Shaping a nanobody against a Clostridium DUF3885 protein

The target is a DUF3885 domain-containing protein from Clostridium, or possibly one domain of it: MTVNQFKEDTITNDLSFFYRDKEYFIFLLNDGYHVGQYDDESNEKVFGKYKDIDKNFNDMIENWFIEDKLLKNIINEIKINY

The starting binder is a 119-residue nanobody: QVKLQESGGGLVQPGESLTLSCAVSVRLPRNPDLGWYRQAPGKQREMVASISYEGSELYLDSVKGRFTVSRDNTKNTVKLQMNSLKPEDTAIYYCNAKVKLYSSVTDYWGQGTQVTVSS

In silico complex, binder last:
Amino acid sequence: MTVNQFKEDTITNDLSFFYRDKEYFIFLLNDGYHVGQYDDESNEKVFGKYKDIDKNFNDMIENWFIEDKLLKNIINEIKINY
Amino acid sequence: QVKLQESGGGLVQPGESLTLSCAVSVRLPRNPDLGWYRQAPGKQREMVASISYEGSELYLDSVKGRFTVSRDNTKNTVKLQMNSLKPEDTAIYYCNAKVKLYSSVTDYWGQGTQVTVSS
């Protein structure tokens, strides 16, 4: 999937996804992207520094690490739960 | 966006039963309690039943013994079995989840389903 398709999915859907054997969430709420891992509360973050959703999305994909990899580098490896 | 969708409301006679169901669009983080609230015209919304992720149940005194809450964590659903319905049970019933994320508490609410018990 393209980065733009992924961005649209994060805006229009409640996202959960698997990366390898662990499950993660991306929730776009009123104050930004709330992200984390279901079974490890220490991995929760909010990307809501900007009022612009596009800037918050870019901040999320460039700065959220999932098993030592940036989200932007694994978009084609995640398994989205539709 | 997280959506809670209720179903199963309707018009019934006193003494009859209804089952409400609520589907949650995605697995909620932090395994929050799920619950049912109701609001009758001119009254404040009140908690009717809640159930923890582990299965611990809590009920409003006036429905205890008549209503049973249950949840299916694999299907992200919560149900309310309502037996021996009375006219005073007439209300809009709302599904609820209270999720704690990053020190913020977010209430998720369904749109509600009408339950009417004829008088």

The site on the target combines strand residues, including Phe25, Phe27, His34 and Val46, with loops bearing Tyr38 and the acidic Asp14, Asp31, Asp39, Glu41 and Glu44. The nanobody meets it with CDR1, CDR3 and a little framework near the N-terminus. Numbering is sequential along each chain and follows no antibody scheme.

Every structure and binding outcome here is computed, and none is measured. Each design is compared with the working design, the best so far, which changes only when another outdoes it.

Q: Does phenylalanine in place of the binder's Arg27, in CDR1, compromise recognition of the target?

A: Yes, predicted recognition is compromised. Arginine forms a salt bridge with the target's Glu23, lies against its Tyr38 and hydrogen-bonds to that tyrosine through the backbone. The variant cannot be placed reliably, but losing the charge pair is a plausible cause.

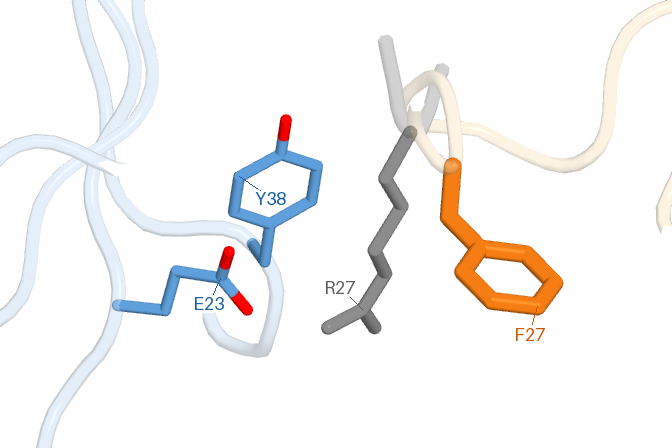
Phenylalanine in place of Arg27 near the target's Glu23 and Tyr38, with the old side chain gray, the new one orange and target residues blue. In every panel, a dashed line is a polar contact in that particular model; only those that persist from model to model count as bonds in the text.

Q: Does the variant with lysine in place of CDR1's Arg30 bind less well than the working design?

A: No, it is predicted to bind about as well. Lysine, also long and positive, keeps the salt bridges to the target's Glu41 and Glu44, and the binder's Leu101 picks up the target's His34. With no clear gain, arginine stays.

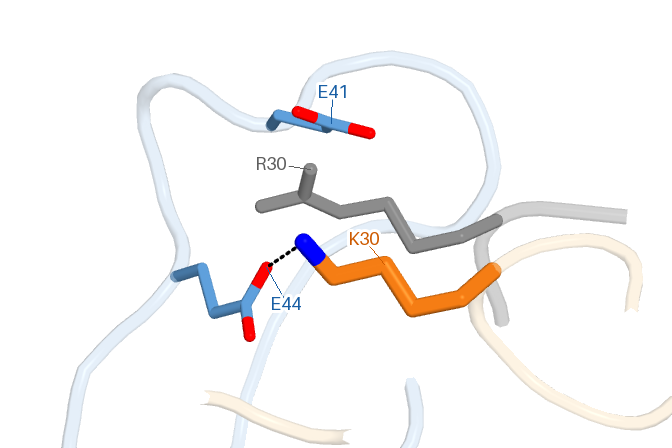
Lysine in place of Arg30, with the target's Glu41 and Glu44.

Q: Gain, loss or no change from glycine in place of that same Arg30?

A: A predicted loss, with no dependable model of the complex. Glycine has no side chain to reach the target's Glu41 and Glu44, and it makes a loop more flexible. Either could be responsible.

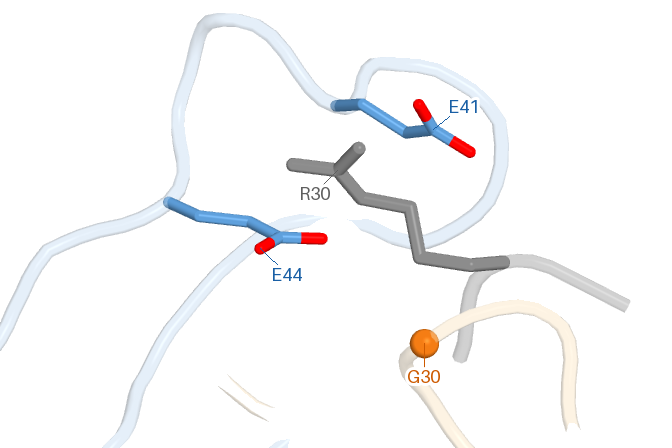
Glycine in place of Arg30, with the target's Glu41 and Glu44.

Q: What happens to affinity with alanine in place of Pro29, in CDR1, and lysine in place of Tyr102, in CDR3?

A: Predicted affinity falls. Proline nestles among the target's Phe25, Phe27 and Tyr38, while tyrosine covers its Glu44 and Val46. Both mutations remove a ring from the interface, but they arrive together and the binding mode is uncertain, so neither can be singled out.

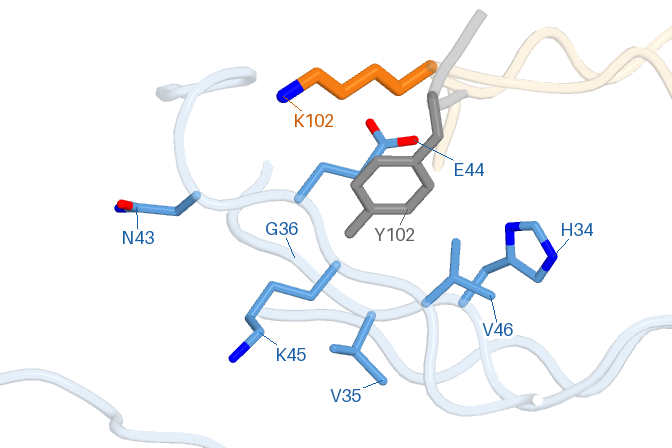
Lysine in place of Tyr102, with target residues including His34, Glu44 and Val46.

Q: What is the verdict on tryptophan in place of Leu28 and isoleucine in place of Pro29, both in CDR1: tighter, looser or the same?

A: Looser, by prediction, and the variant finds no convincing position. Leucine only grazes the target's Tyr38, whereas proline sits right in the aromatic cluster. Extra bulk or a changed loop shape may spoil the fit, through either mutation.

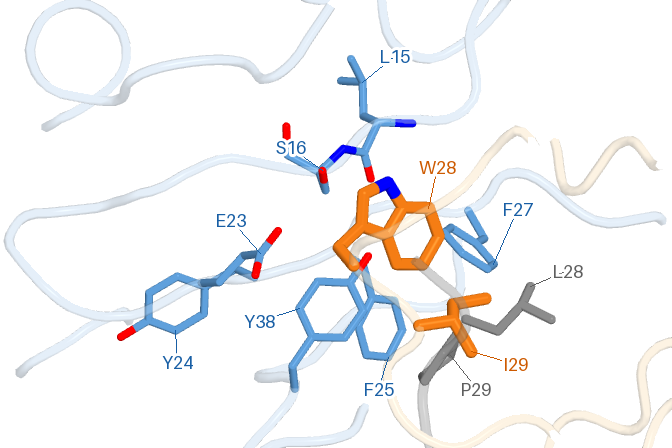
Tryptophan in place of Leu28 and isoleucine in place of Pro29, laid onto the earlier design's pose near the target's Phe25, Phe27 and Tyr38.

Q: Does phenylalanine in place of Leu101, in CDR3, compromise recognition?

A: No, predicted recognition improves. Leucine touches the target's Phe25 and Glu44; phenylalanine instead rests against its Phe27, Leu29 and His34. A broad, flat ring probably suits that largely nonpolar patch better. The binder's Asn31 also gains a hydrogen bond to the target's Asp39. Phe101 enters the working design.

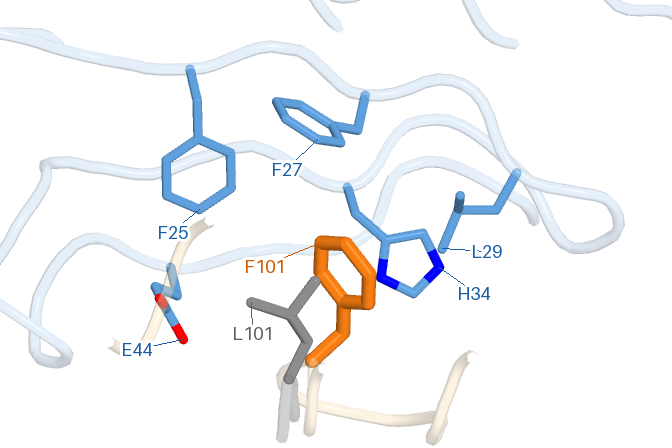
Phenylalanine in place of Leu101, with the target's Phe25, Phe27, Leu29, His34 and Glu44.

Q: Does the variant with lysine in place of the binder's Arg27 bind less well?

A: Yes, it is expected to bind less well. Arginine now pairs with the target's Asp39 and still leans on its Tyr38. The lysine variant has no trustworthy placement, despite keeping the charge. Since phenylalanine also falls short, the site seems to favor arginine's flat guanidinium group, which can both lie against a ring and bond to an acid.

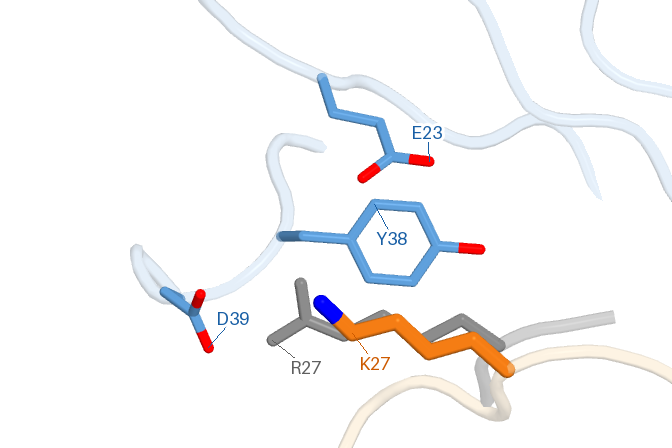
Lysine in place of Arg27, with the target's Glu23, Tyr38 and Asp39.

Q: Gain, loss or no change from asparagine in place of Ser104, in CDR3?

A: A predicted gain. Serine merely brushes the target's Leu29, Asp31 and His34. Asparagine settles against that Leu29 and Asp31 and hydrogen-bonds to the target's Asn30 and Asp31. Its longer reach and its amide, both donor and acceptor, seem well matched to this polar loop. Asn104 joins Phe101 in the working design.

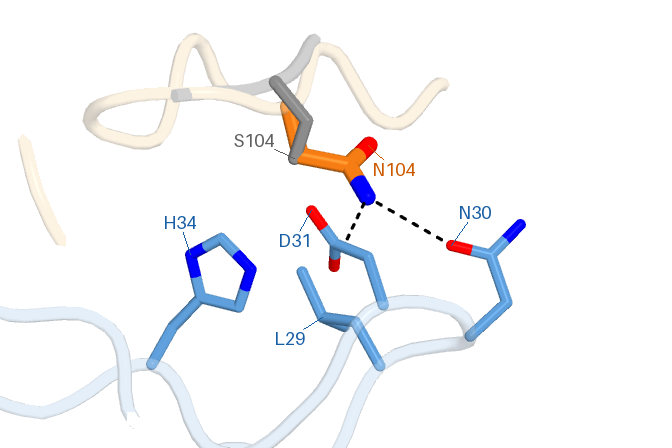
Asparagine in place of Ser104, with the target's Leu29, Asn30, Asp31 and His34.

Q: What happens to affinity with glycine in place of the binder's Pro29?

A: Predicted affinity falls sharply, and the complex becomes too uncertain to read. This time position 29 changes alone. Glycine gives up both the ring that meets the target's Phe25, Phe27 and Tyr38 and proline's restraint on the backbone, and both may matter.

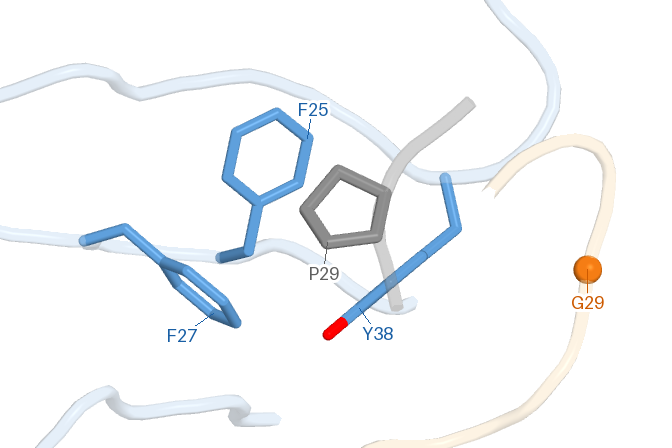
Glycine in place of Pro29, laid onto the earlier design's pose beside the target's Phe25, Phe27 and Tyr38.

Q: Tighter, looser or the same with tyrosine in place of Phe101 and valine in place of Tyr102, both in CDR3?

A: About the same in the prediction. Tyr101 keeps a ring against the target's Phe27, Leu29 and His34. Val102 still meets the target's Glu44 and Val46, though the backbone hydrogen bond to Glu44 goes, while the binder's Ser103 gains a bond to the target's Asp31. The changes may be harmless or may offset each other. Neither is kept.

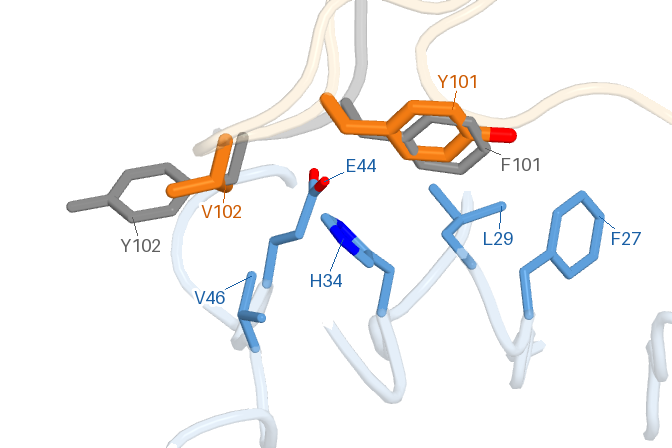
Tyrosine in place of Phe101 and valine in place of Tyr102, with the target's Phe27, Leu29, His34, Glu44 and Val46.

Q: Does tyrosine in place of Asn31, in CDR1, compromise recognition?

A: Yes, computed recognition suffers. Yet tyrosine hydrogen-bonds to the target's Asp39 as asparagine does, and the binder's Leu28 gains contact with the target's Phe27. The contacts do not explain this loss.

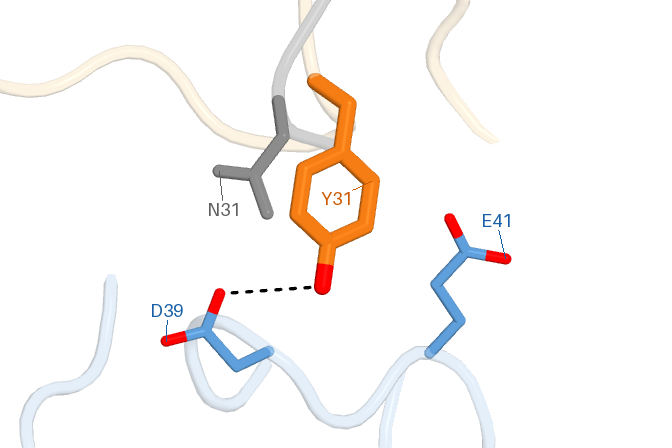
Tyrosine in place of Asn31, with the target's Asp39 and Glu41.

Q: Does the variant with isoleucine in place of the binder's Arg27 and leucine in place of its Phe101 bind less well?

A: Yes, it is predicted to bind far less well, with no settled position on the target. Isoleucine cannot make arginine's salt bridges, here to the target's Glu23 and Asp39, and leucine undoes the earlier gain beside its Phe27, Leu29 and His34. Both probably contribute, in unknown shares.

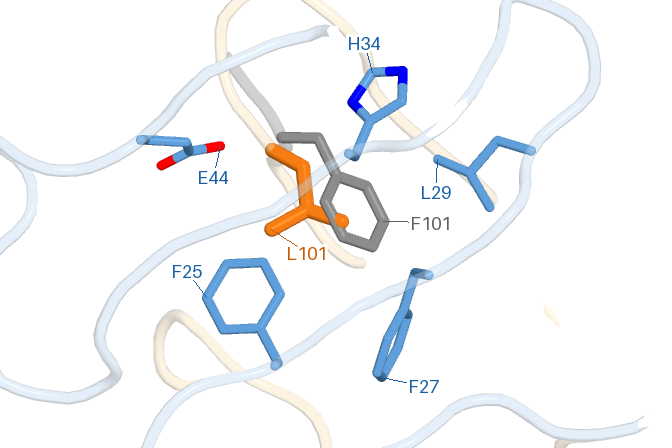
Leucine in place of Phe101, with the target's Phe25, Phe27, Leu29, His34 and Glu44.

Q: Gain, loss or no change from glutamine in place of the binder's Arg30?

A: No appreciable change is predicted. Hydrogen bonds to the target's Glu41 and Glu44 replace the salt bridges. Elsewhere, the binder's Leu28 takes over from its Val26 against the target's Phe27, Phe101 reaches the target's Glu44, and Asn31 lets go of the target's Asp39. Taken with lysine and glycine, this suggests that position 30 needs a long hydrogen-bond donor, charged or not. Arginine remains.

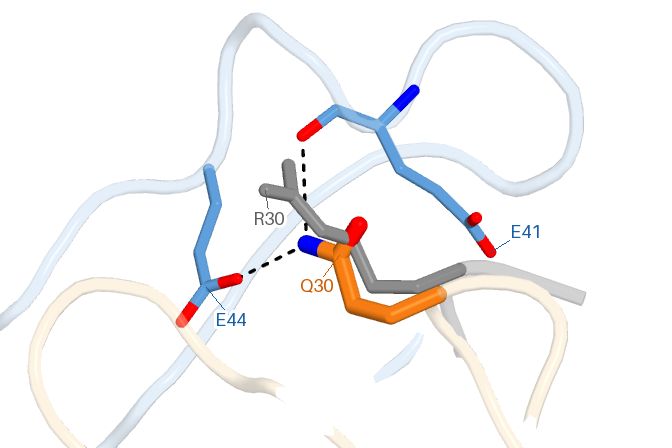
Glutamine in place of Arg30, with the target's Glu41 and Glu44.

Q: What happens to affinity with methionine in place of the binder's Pro29?

A: Computed affinity drops steeply, and no reliable arrangement emerges. Methionine offers plenty of nonpolar surface for the target's Phe25, Phe27 and Tyr38, yet fares poorly, as glycine does. Proline's compact shape and rigidity appear to count for more than hydrophobicity alone.

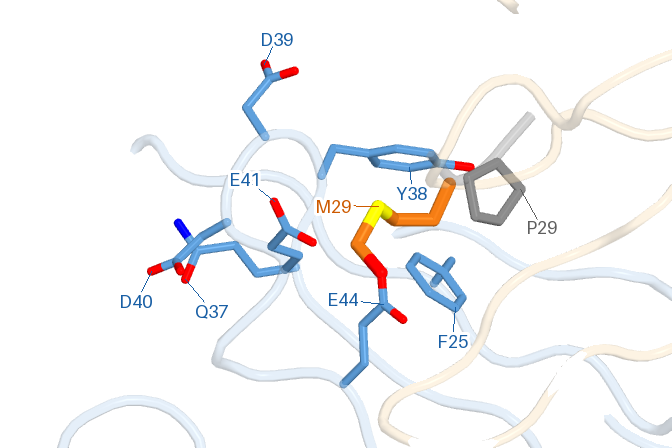
Methionine in place of Pro29, with target residues including Phe25, Tyr38, Asp39 and Glu44.

Q: Tighter, looser or the same with lysine in place of Ser103, in CDR3?

A: Much the same, by prediction. Serine skims the target's Asp31, His34 and Val46, and lysine skims only that Asp31. No salt bridge forms, so a nearby opposite charge apparently earns nothing by itself. Serine stays.

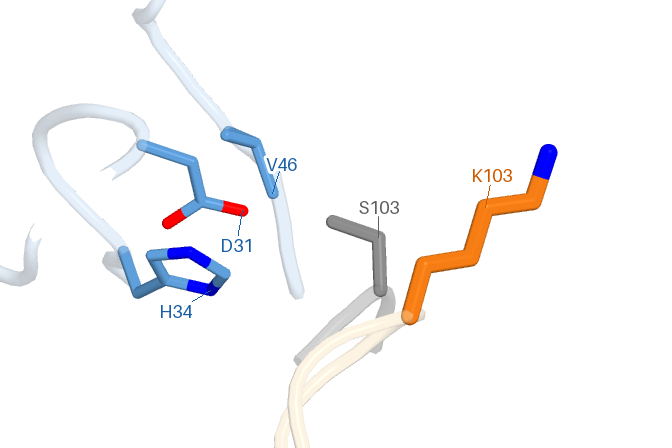
Lysine in place of Ser103, with the target's Asp31, His34 and Val46.

Q: Does leucine in place of the binder's Pro29, together with serine in place of its Phe101, compromise recognition?

A: Yes, severely in the prediction, and the new contacts cannot be trusted. The original rings flank the target's Phe27, proline also meeting its Phe25 and Tyr38, and phenylalanine its Leu29 and His34. Removing both likely strips the nonpolar core, though the two effects cannot be separated.

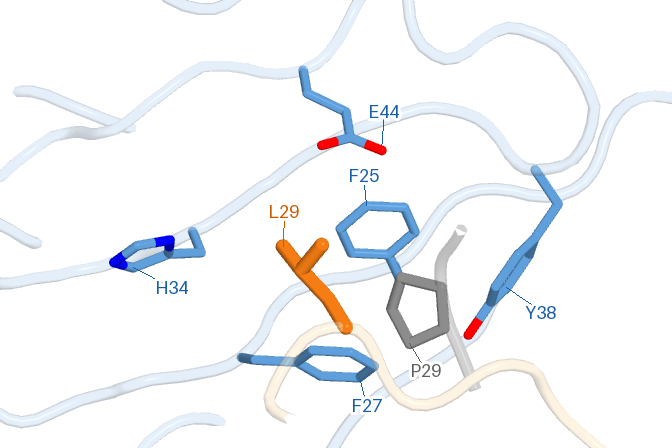
Leucine in place of Pro29, with the target's Phe25, Phe27, His34, Tyr38 and Glu44.

Q: Does the variant with tyrosine in place of Phe101 and arginine in place of Ser103, both in CDR3, bind less well?

A: Yes, it is expected to bind much less well, and its placement is unclear. Tyr101 is tolerated alongside Val102, and serine has only glancing contact with the target's Asp31, His34 and Val46, so the earlier contacts offer no explanation. Arginine or the combination may be responsible, but neither mutation is tested alone.

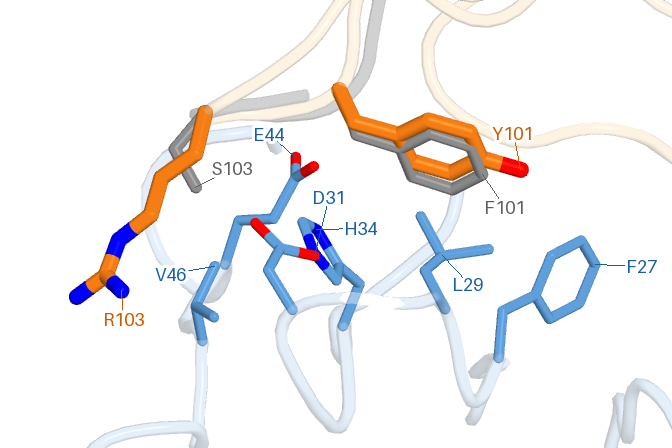
Tyrosine in place of Phe101 and arginine in place of Ser103, with the target's Phe27, Leu29, Asp31, His34, Glu44 and Val46.

Q: Gain, loss or no change from isoleucine in place of Val26, in CDR1, and asparagine in place of Ser103, in CDR3?

A: A large predicted gain. Valine meets only the target's Phe27, while the slightly longer isoleucine also reaches its Leu15 and Ser16. Asn103 just grazes the target's Asp31. The binder's Arg30 trades its salt bridge with the target's Glu41 for hydrogen bonds involving the backbone, Phe101 adds the target's Glu44, and Asn31 loses its bond to the target's Asp39. Fuller packing at position 26 is a reasonable explanation, but the credit belongs to the pair, and both are kept.

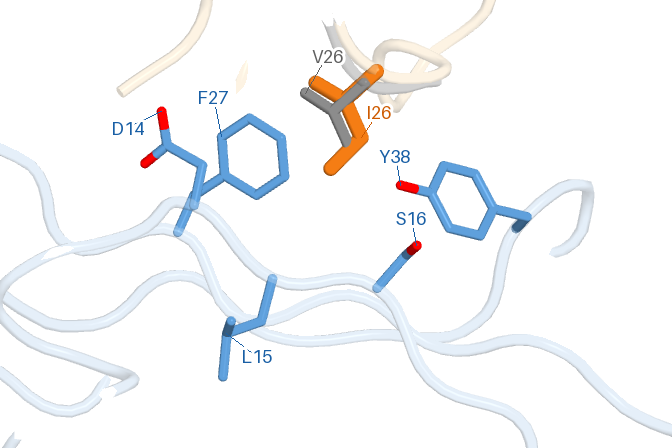
Isoleucine in place of Val26, with the target's Asp14, Leu15, Ser16, Phe27 and Tyr38.

That design is the best overall, carrying Ile26, Phe101, Asn103 and Asn104. It is predicted to bind far better than the starting nanobody, with moderate confidence in the modelled interface.

Its sequence is: QVKLQESGGGLVQPGESLTLSCAVSIRLPRNPDLGWYRQAPGKQREMVASISYEGSELYLDSVKGRFTVSRDNTKNTVKLQMNSLKPEDTAIYYCNAKVKFYNNVTDYWGQGTQVTVSS

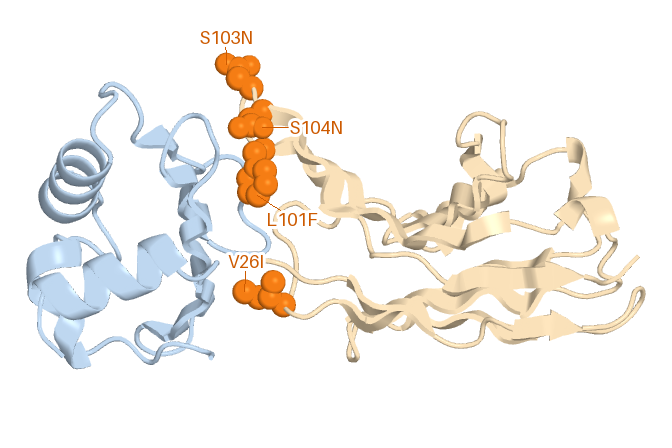
The whole final complex, with the target pale blue, the binder pale orange and the side chains that differ from the start as orange spheres.

What, then, does this target want from a binder? The predictions favor a close-fitting nonpolar core around the target's Phe27. The binder supplies it with a rigid proline at 29, an aromatic ring at 101, and aliphatic side chains at framework position 2 and at 26, where isoleucine does best in company with Asn103. Beside the core, position 102 covers the target's Glu44 and Val46, with tyrosine or, alongside Tyr101, valine.

Around the rim, the predictions favor specific polar partners: arginine at 27 for the target's Tyr38 and neighboring acids, a long hydrogen-bond donor at 30 for its Glu41 and Glu44, and asparagine at 104 for its Asn30 and Asp31. They argue against replacing the binder's Pro29 or Arg27, and against glycine at 30, tyrosine at 31, or Tyr101 combined with Arg103. Acidic as the site is, they give no support to adding positive charge for its own sake.